# Side-chain changes in a minibinder against a HypC/HybG/HupF family chaperone

The binder covered a mixed surface on a HypC/HybG/HupF family hydrogenase formation chaperone from Actinomycetota. This surface comprised the N-terminus, neighbouring loops, methionine-rich strands and a helical stretch, with acidic residues beside the nonpolar ones. The 90-residue binder faced it with helices 1 and 3.

Target sequence: MCLGIPARVVAVADGDARVADVETGSTRRRVSLDMLPAGGKRVEAGDWVVVHMGFAMDAIGADEAMDILRSMAELGMAEGVGIPETAAE

Starting binder: SDDAERAIEEAVDIFRKLMRATRKAVKKKKKSDDDEVHEAIDILIEALELLKDVLKSLKDEADDRNKKKVDILIEIIDDLIDFLKELKDQ

Modelled complex:
């Protein structure tokens, strides 16, 4: 999905701050944090990221994550990525 | 090299900004389909093509980790350009 898939960080891997487990709806996956800015605050459990091809590309707020999910549901792009259609409400 | 690594980090930052601008353009396209929206999409396509060219030139000096980052980014950029061209045709 070219616009990226918002996902909530479930856990950052112990001993390796470059990998996190993330979740979108019922879909869980392991992603690399290696594309996020080196400086500043590191992502934590509960934060939202935009995922492309196994990489977290951006850290975003919950409101922006919901906007992205809503747009995906409206465009029929949610199927196959574990995004519940009712989240568009 | 350190210079290539820094340049790749800057390219990723630019990509992040272009992705955010693309999301805004998609929202504007839904609201209106005027000349201003079409120009914005054209500018985004040109910027993405330029960023792809820069990434290709940086790849030769990158280590294996950064080569992988460049490969992934180029693939995302190609998909995004295709998406933006399709968006204009709607």
């Amino acid at each position: 999905m070219c616009l990226g898939i918002p996902a909530r960080v479930v856990a950052v891997a112990d001993g390796d701050a470059r990998v996190a487990d993330v979740e979108t709806g019922s879909t869980r996956r392991r992603v690399s944090l290696d594309m996020l800015p080196a400086g500043g605050k590191r992502v934590e459990a509960g934060d939202w990221v935009v995922v492309h091809m196994g990489f977290a590309m951006d850290a975003i707020g919950a409101d922006e994550a919901m906007d992205i999910l809503r747009s995906m549901a409206e465009l029929g792009m949610a199927e196959g990525v574990g995004i519940p259609e009712t989240a568009a409400e | 090299s350190d210079d290539a690594e820094r340049a790749i980090e800057e390219a990723v930052d630019i990509f992040r900004k272009l992705m955010r601008a693309t999301r805004k353009a998609v929202k504007k396209k839904k609201k209106s389909d005027d000349d201003e929206v079409h120009e914005a999409i054209d500018i985004l396509i040109e910027a993405l093509e330029l960023l792809k060219d820069v990434l290709k030139s940086l790849k030769d000096e990158a280590d294996d980790r950064n080569k992988k980052k460049v490969d992934i980014l180029i693939e995302i950029i190609d998909d995004l350009i295709d998406f933006l061209k399709e968006l204009k045709d709607q």

All structures, and all judgements of whether binding rose, fell or held steady, came from computation rather than measurement. Each step changed only the binder and was compared with the incumbent, the best design up to that point.

## The target's N-terminus and central strands

Step 1 made R23M in helix 1 and L73A in helix 3, and predicted binding was weaker. Binder R23 had formed a salt bridge with target E64 and lain against target I68. Methionine packed on target L3, I68 and M72 but carried no charge, while alanine gave up a faint contact with target M57. Either loss may have contributed.

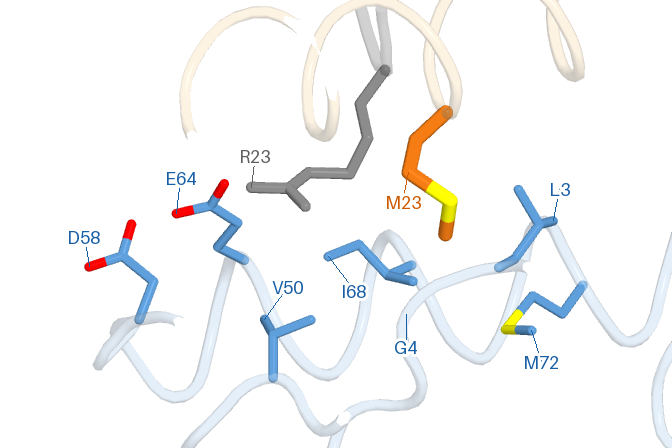
R23M near target L3, E64, I68 and M72, with the old side chain gray, the new one orange and target residues blue. In every panel, a dashed line is a polar contact in that particular model; the text goes by what most predictions agree on, which may be fewer bonds.

Step 2 combined T22A, K68R, K69R and L73I, giving stronger predicted binding and a new incumbent. Binder R69 kept the lysine's hydrogen bond to the backbone of target D34, and I73 packed against target M35, which leucine had not done. Positions 22 and 68 only grazed the target. Better coverage of the methionine was a plausible cause, though no change was tested alone.

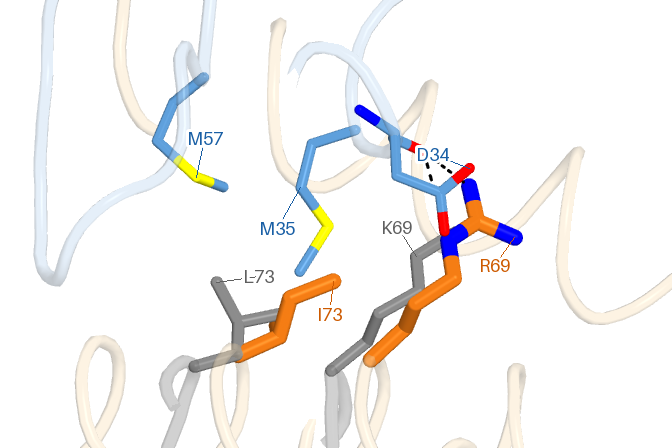
K69R and L73I with target D34, M35 and M57.

With M19R and L80I in step 3, predicted binding strengthened again, and both were carried forward. Binder M19 had rested on target M57. Arginine instead packed on target V50 and hydrogen-bonded to H52 and the L3 backbone, using both its nonpolar stem and its polar tip. Binder I80 settled against target L3 and H52, where leucine had been only loosely engaged.

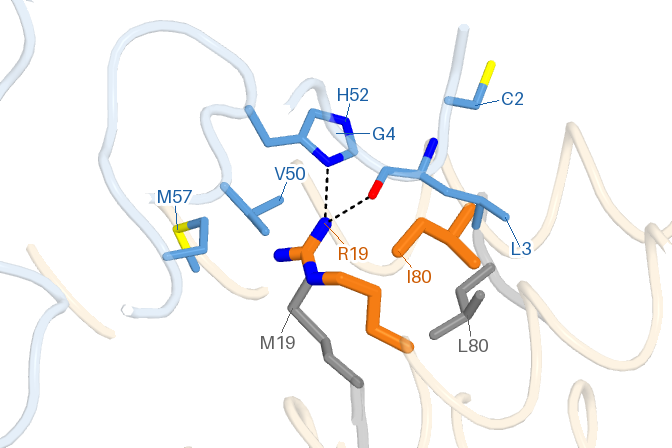
M19R and L80I among target C2, L3, V50, H52 and M57.

Step 4 introduced E5A, R23V, K27R and I76V, and predicted binding was far weaker. Valine at binder position 23 could not reproduce arginine's hydrogen bonds to the backbone of target L3 and G4, and V76 kept target H52 but lost M53 and M57. Position 5 had no stable contact, and position 27 only marginal ones. Binder R16 and R20 also lost their salt bridges, suggesting a wider disturbance that could not be assigned to one change.

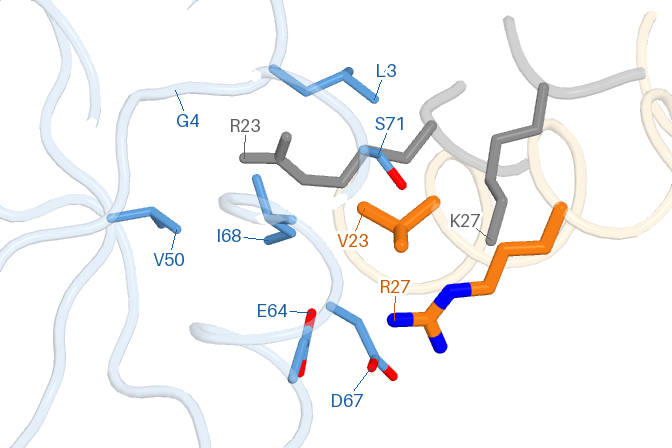
R23V and K27R near target L3, G4, E64, D67, I68 and S71.

Step 5, comprising K27R, K30H and I80V, yielded stronger predicted binding and became the incumbent. Binder R27 brushed target D67 and S71, and H30 lay on target L75 as lysine had. The smaller V80 retained target L3 but no longer reached H52. These modest differences did not explain the gain.

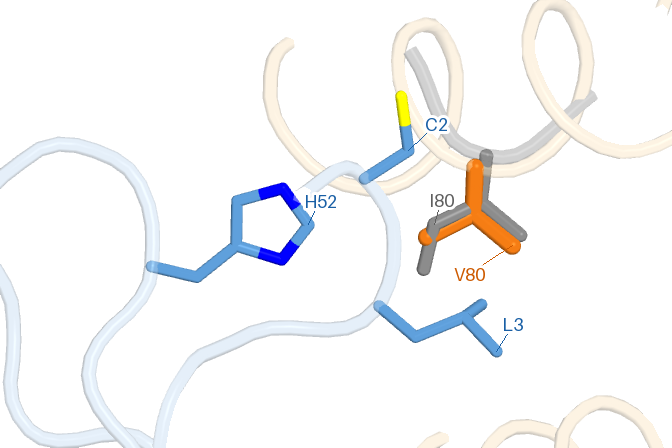
I80V beside target C2, L3 and H52.

Predicted binding after V12L, F15Y and I76V in step 6 was stronger, and this design took over as incumbent. Binder L12, like valine, scarcely reached target M35. Binder Y15 sat more loosely on target M57 than phenylalanine had, and V76 held target H52 and M57 while releasing M53. Elsewhere, binder E9 gained a backbone hydrogen bond to target A38, and R19 traded its hydrogen bonds for contact with target D58. The benefit may have come from a resettling of the interface.

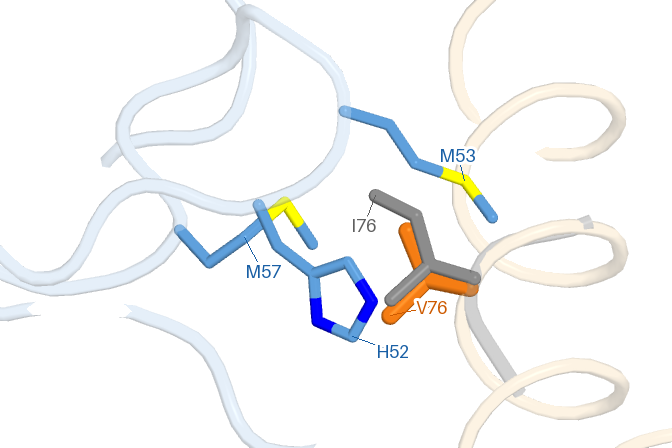
I76V with target H52, M53 and M57.

## The target's M35 loop and N-terminal patch

In step 7, L12F, R69K and F83E left predicted binding far weaker. Binder F12 gained packing on target M35, but K69 kept only the D34 backbone bond, whereas arginine had also bonded to target L36. Binder F83 had covered target C2, L3 and M77, which glutamate merely skimmed. A carboxylate probably suited this nonpolar patch poorly.

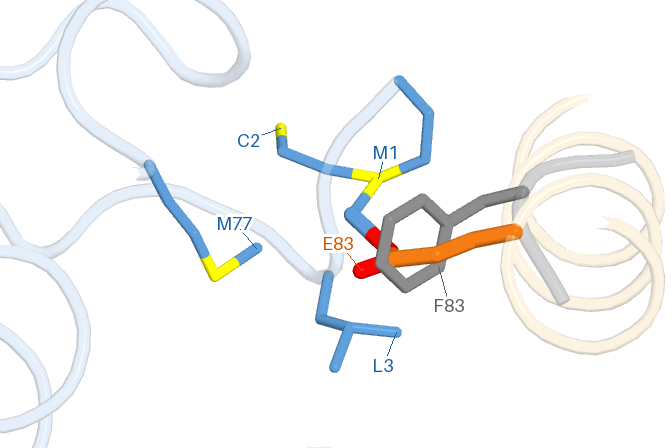
F83E facing target M1, C2, L3 and M77.

Step 8 tested R16L, R69H and V80I. Predicted binding was much weaker, and the binder could not be placed reliably. In the incumbent, R16 had hydrogen-bonded to the backbone of target M35 and M57 and formed a salt bridge with D58, none of which a leucine side chain could do. Histidine was probably too short to replace R69 at the target's loop. Isoleucine at position 80 had served in an earlier incumbent, making the lost arginines the likelier cause.

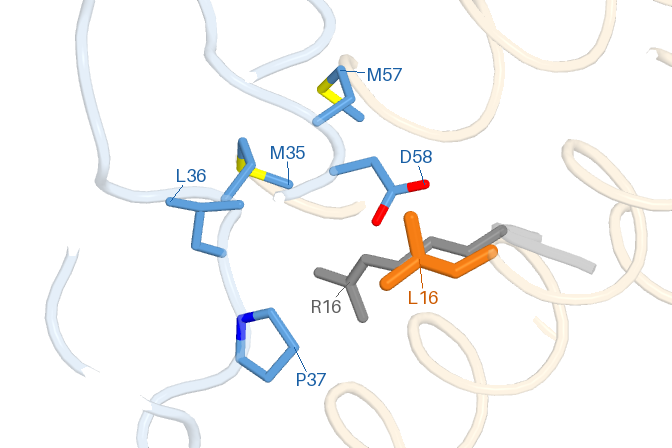
R16L with target M35, L36, P37, M57 and D58.

Pairing R69M with F83E in step 9 weakened predicted binding. Binder M69 still packed on target M35 but made no hydrogen bonds to the loop. Binder E83 lay against target C2 and L3 and lost M77. As in step 7, positions 69 and 83 changed together, so their costs could not be separated.

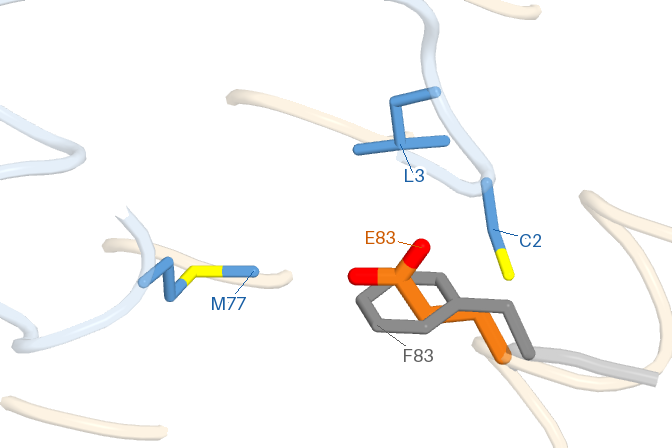
F83E beside target C2, L3 and M77.

## The target's acidic residues and adjoining helix

For R19Y and V26Y in step 10, predicted binding was far weaker. Binder Y19 packed on target L3 and V50 and bonded to the L3 backbone, while Y26 moved from valine's contact with target M77 to S71 and L75. However, the salt bridges from binder positions 19 and 16 to target D58 both disappeared. The new aromatic contacts apparently did not make up for the lost charge pairing.

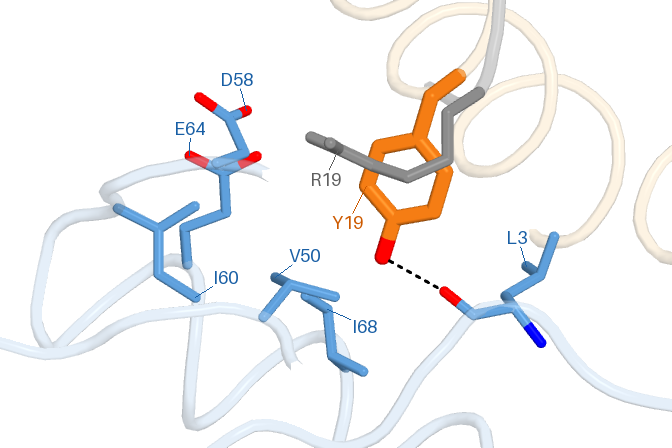
R19Y among target L3, V50, D58 and E64.

Step 11, R20H with R65G, also produced weaker predicted binding. Binder R20 had bridged target D58 and E64, whereas the shorter, mostly neutral histidine only grazed E64. Glycine removed a likely repulsion between binder R65 and target R18, but may also have destabilised helix 3. Any relief was evidently outweighed.

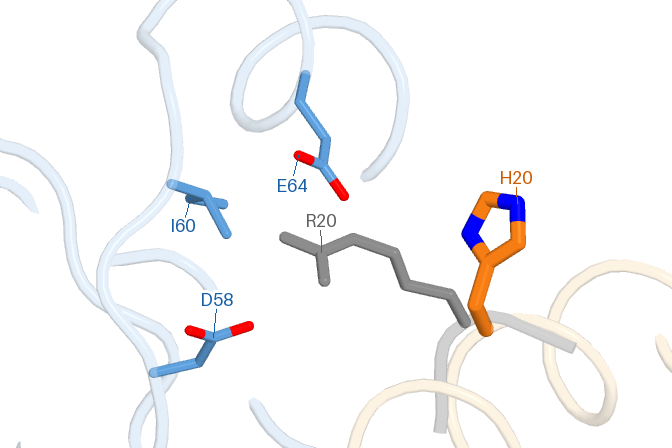
R20H near target D58, I60 and E64.

Step 12 changed E9G, Y15E, A22F and R23K together, and predicted binding became far weaker, with no dependable model of the complex. In the incumbent, binder E9 had bonded to target A38, Y15 had lightly touched target H52 and M57, and A22 and R23 had packed on target L3. A bulky ring beside L3, a new charge near M57 or a glycine within helix 1 could each have been responsible.

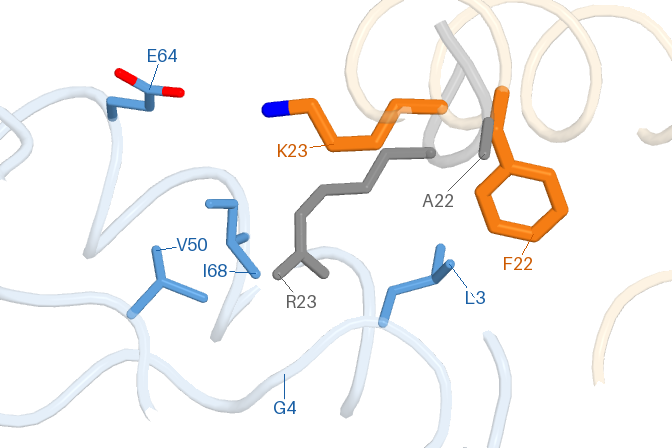
R23K and A22F near target L3, G4, V50 and I68, with the variant laid onto the earlier design's pose.

## The target surface around H52 and M53

I72T, E75V and V76I in step 13 left predicted binding about the same, and the incumbent stayed. Binder T72 preserved isoleucine's packing on target M35 and F55, perhaps because both side chains are β-branched. Binder V75 made firmer contact with target M53 than glutamate had, and I76 matched valine on target H52 and M57.

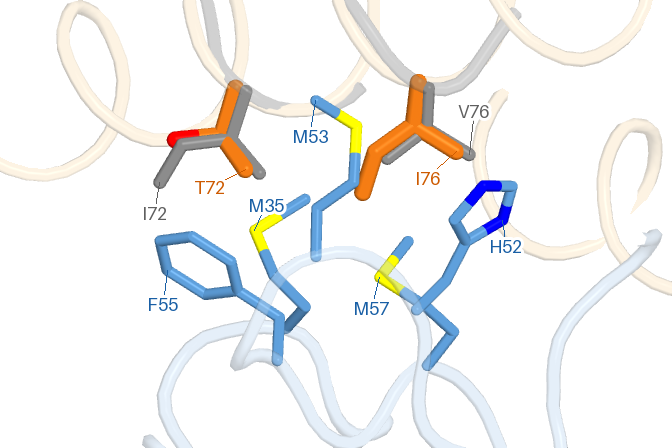
V76I and I72T against target M35, H52, M53, F55 and M57.

Step 14 made H38R, E75A and V76I, again with essentially unchanged predicted binding, and none was kept. Binder position 38, in helix 2, had no stable target contact with either residue. Binder A75 remained at the fringe of target M53, and I76 added packing there without evident benefit. This part of helix 3 appeared tolerant.

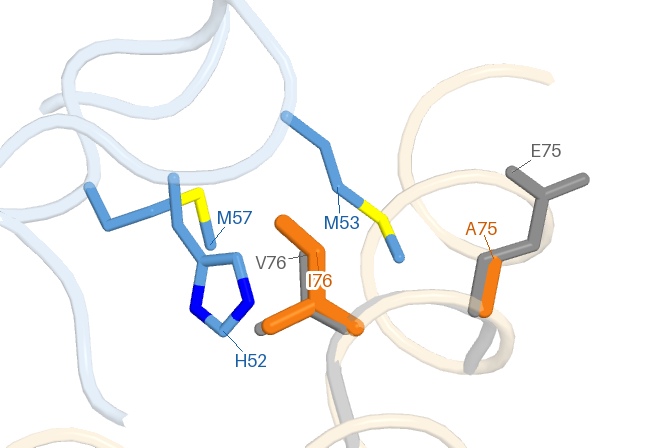
V76I and E75A beside target H52, M53 and M57.

## Helix 1 along the target's loop and strands

Step 15 brought E9V, L12F, Y15F and R16Y, and predicted binding was much weaker. Binder V9 lost target A38, F12 gained packing on target M35, and F15 stayed marginal. Binder Y16 kept the backbone bond to target M57, but lost the bond to M35 and the salt bridge with D58. Binder R19 also left target D58. Tyrosine thus seemed to supply only part of arginine's chemistry.

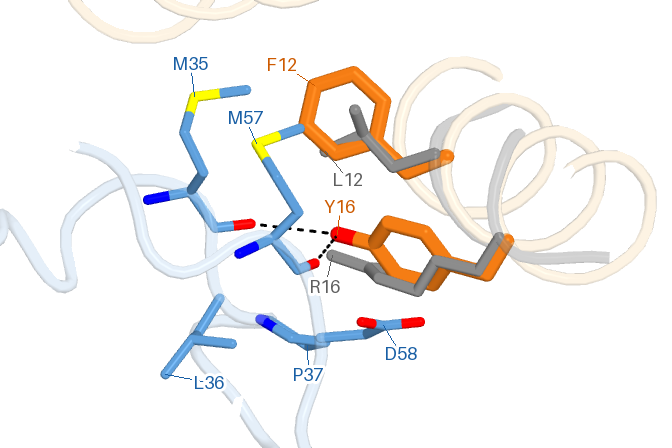
R16Y and L12F with target M35, P37, M57 and D58.

With R16Y, R19L and R27Q in step 16, predicted binding was far weaker and no trustworthy placement emerged. The changes removed two of the binder arginines paired with target D58, along with the one that had hydrogen-bonded to target S71. Losing so much positive charge opposite an acidic surface was a likely explanation.

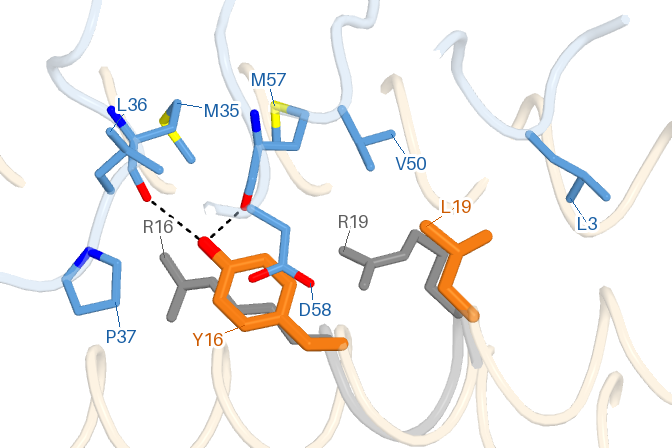
R16Y and R19L near target M35, V50, M57 and D58.

Step 17 combined R23V, I73L and E75A, which made little difference to predicted binding and did not displace the incumbent. Binder V23 lost the backbone bonds to target L3 and G4, L73 remained peripheral, and A75 packed on target M53. Binder R19 gained a salt bridge with target E64, possibly in compensation. R23 was therefore dispensable here, so its replacement alone need not have caused the drop in step 4. The contact between binder E9 and target A38 also vanished without an overall cost.

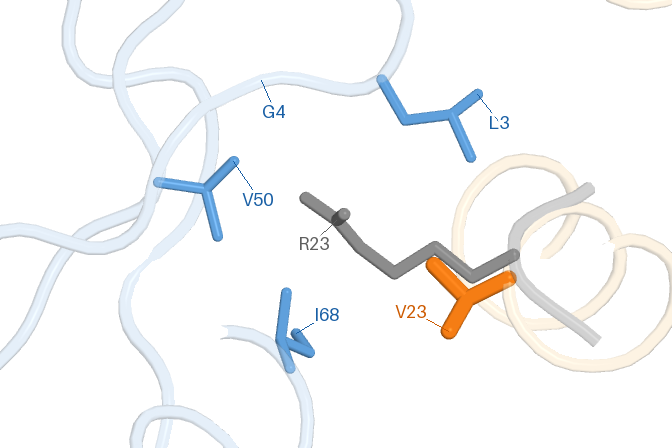
R23V beside target L3, G4, V50 and I68.

Y15S and R68K in step 18 gave weaker predicted binding. Serine lost tyrosine's light contacts with target H52 and M57, while binder position 68 had no stable contact before or after. Binder R16 lost its salt bridge with target D58, although R23 gained bridges to target D58 and E64. The ring at position 15 may have helped to position its neighbours.

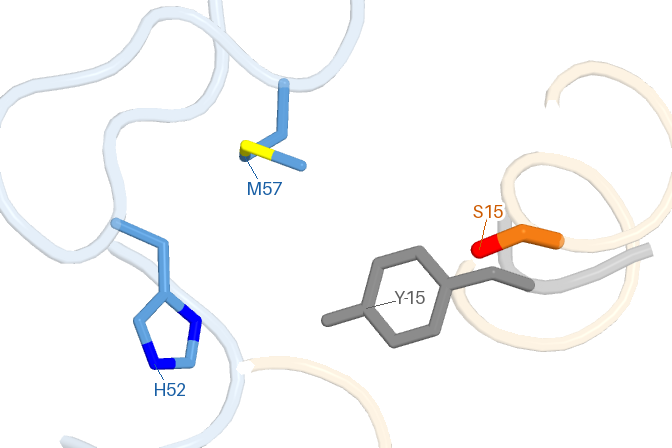
Y15S near target H52 and M57.

## The resulting interface

The best design was that of step 6, which accumulated the changes of steps 2, 3, 5 and 6. Its predicted binding was far stronger than that of the starting binder, and its interface was modelled with confidence.

Final binder: SDDAERAIEEALDIYRKLRRAARKAVRKKHKSDDDEVHEAIDILIEALELLKDVLKSLKDEADDRNKRRVDIIIEVIDDVIDFLKELKDQ

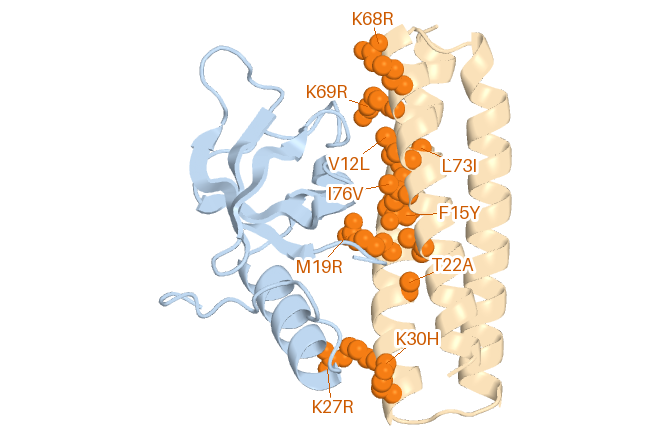
The whole final complex, with the target pale blue, the binder pale orange and side chains that differ from the start as orange spheres.

Because changes were always made in groups, the preferences of single positions remained inferences. The predictions most clearly favored arginines at binder positions 16, 19 and 20, facing target D58 and E64, with R16 also bonding to the backbone of M35 and M57. They favored another arginine at position 69, donating hydrogen bonds to the backbone of target D34 and L36.

Around these polar contacts, the predictions favored phenylalanine at binder position 83 over target C2, L3 and M77, compact nonpolar residues at 22, 26 and 80, and an aromatic ring at 15. Branched side chains at binder positions 72 and 76 suited the target's M35, H52, F55 and M57, while 23, 73 and 75 allowed some latitude. The changes to avoid were uncharged replacements for the key arginines, a carboxylate at 83, a small or acidic residue at 15 and, less certainly, large rings at 12, 22 or 26.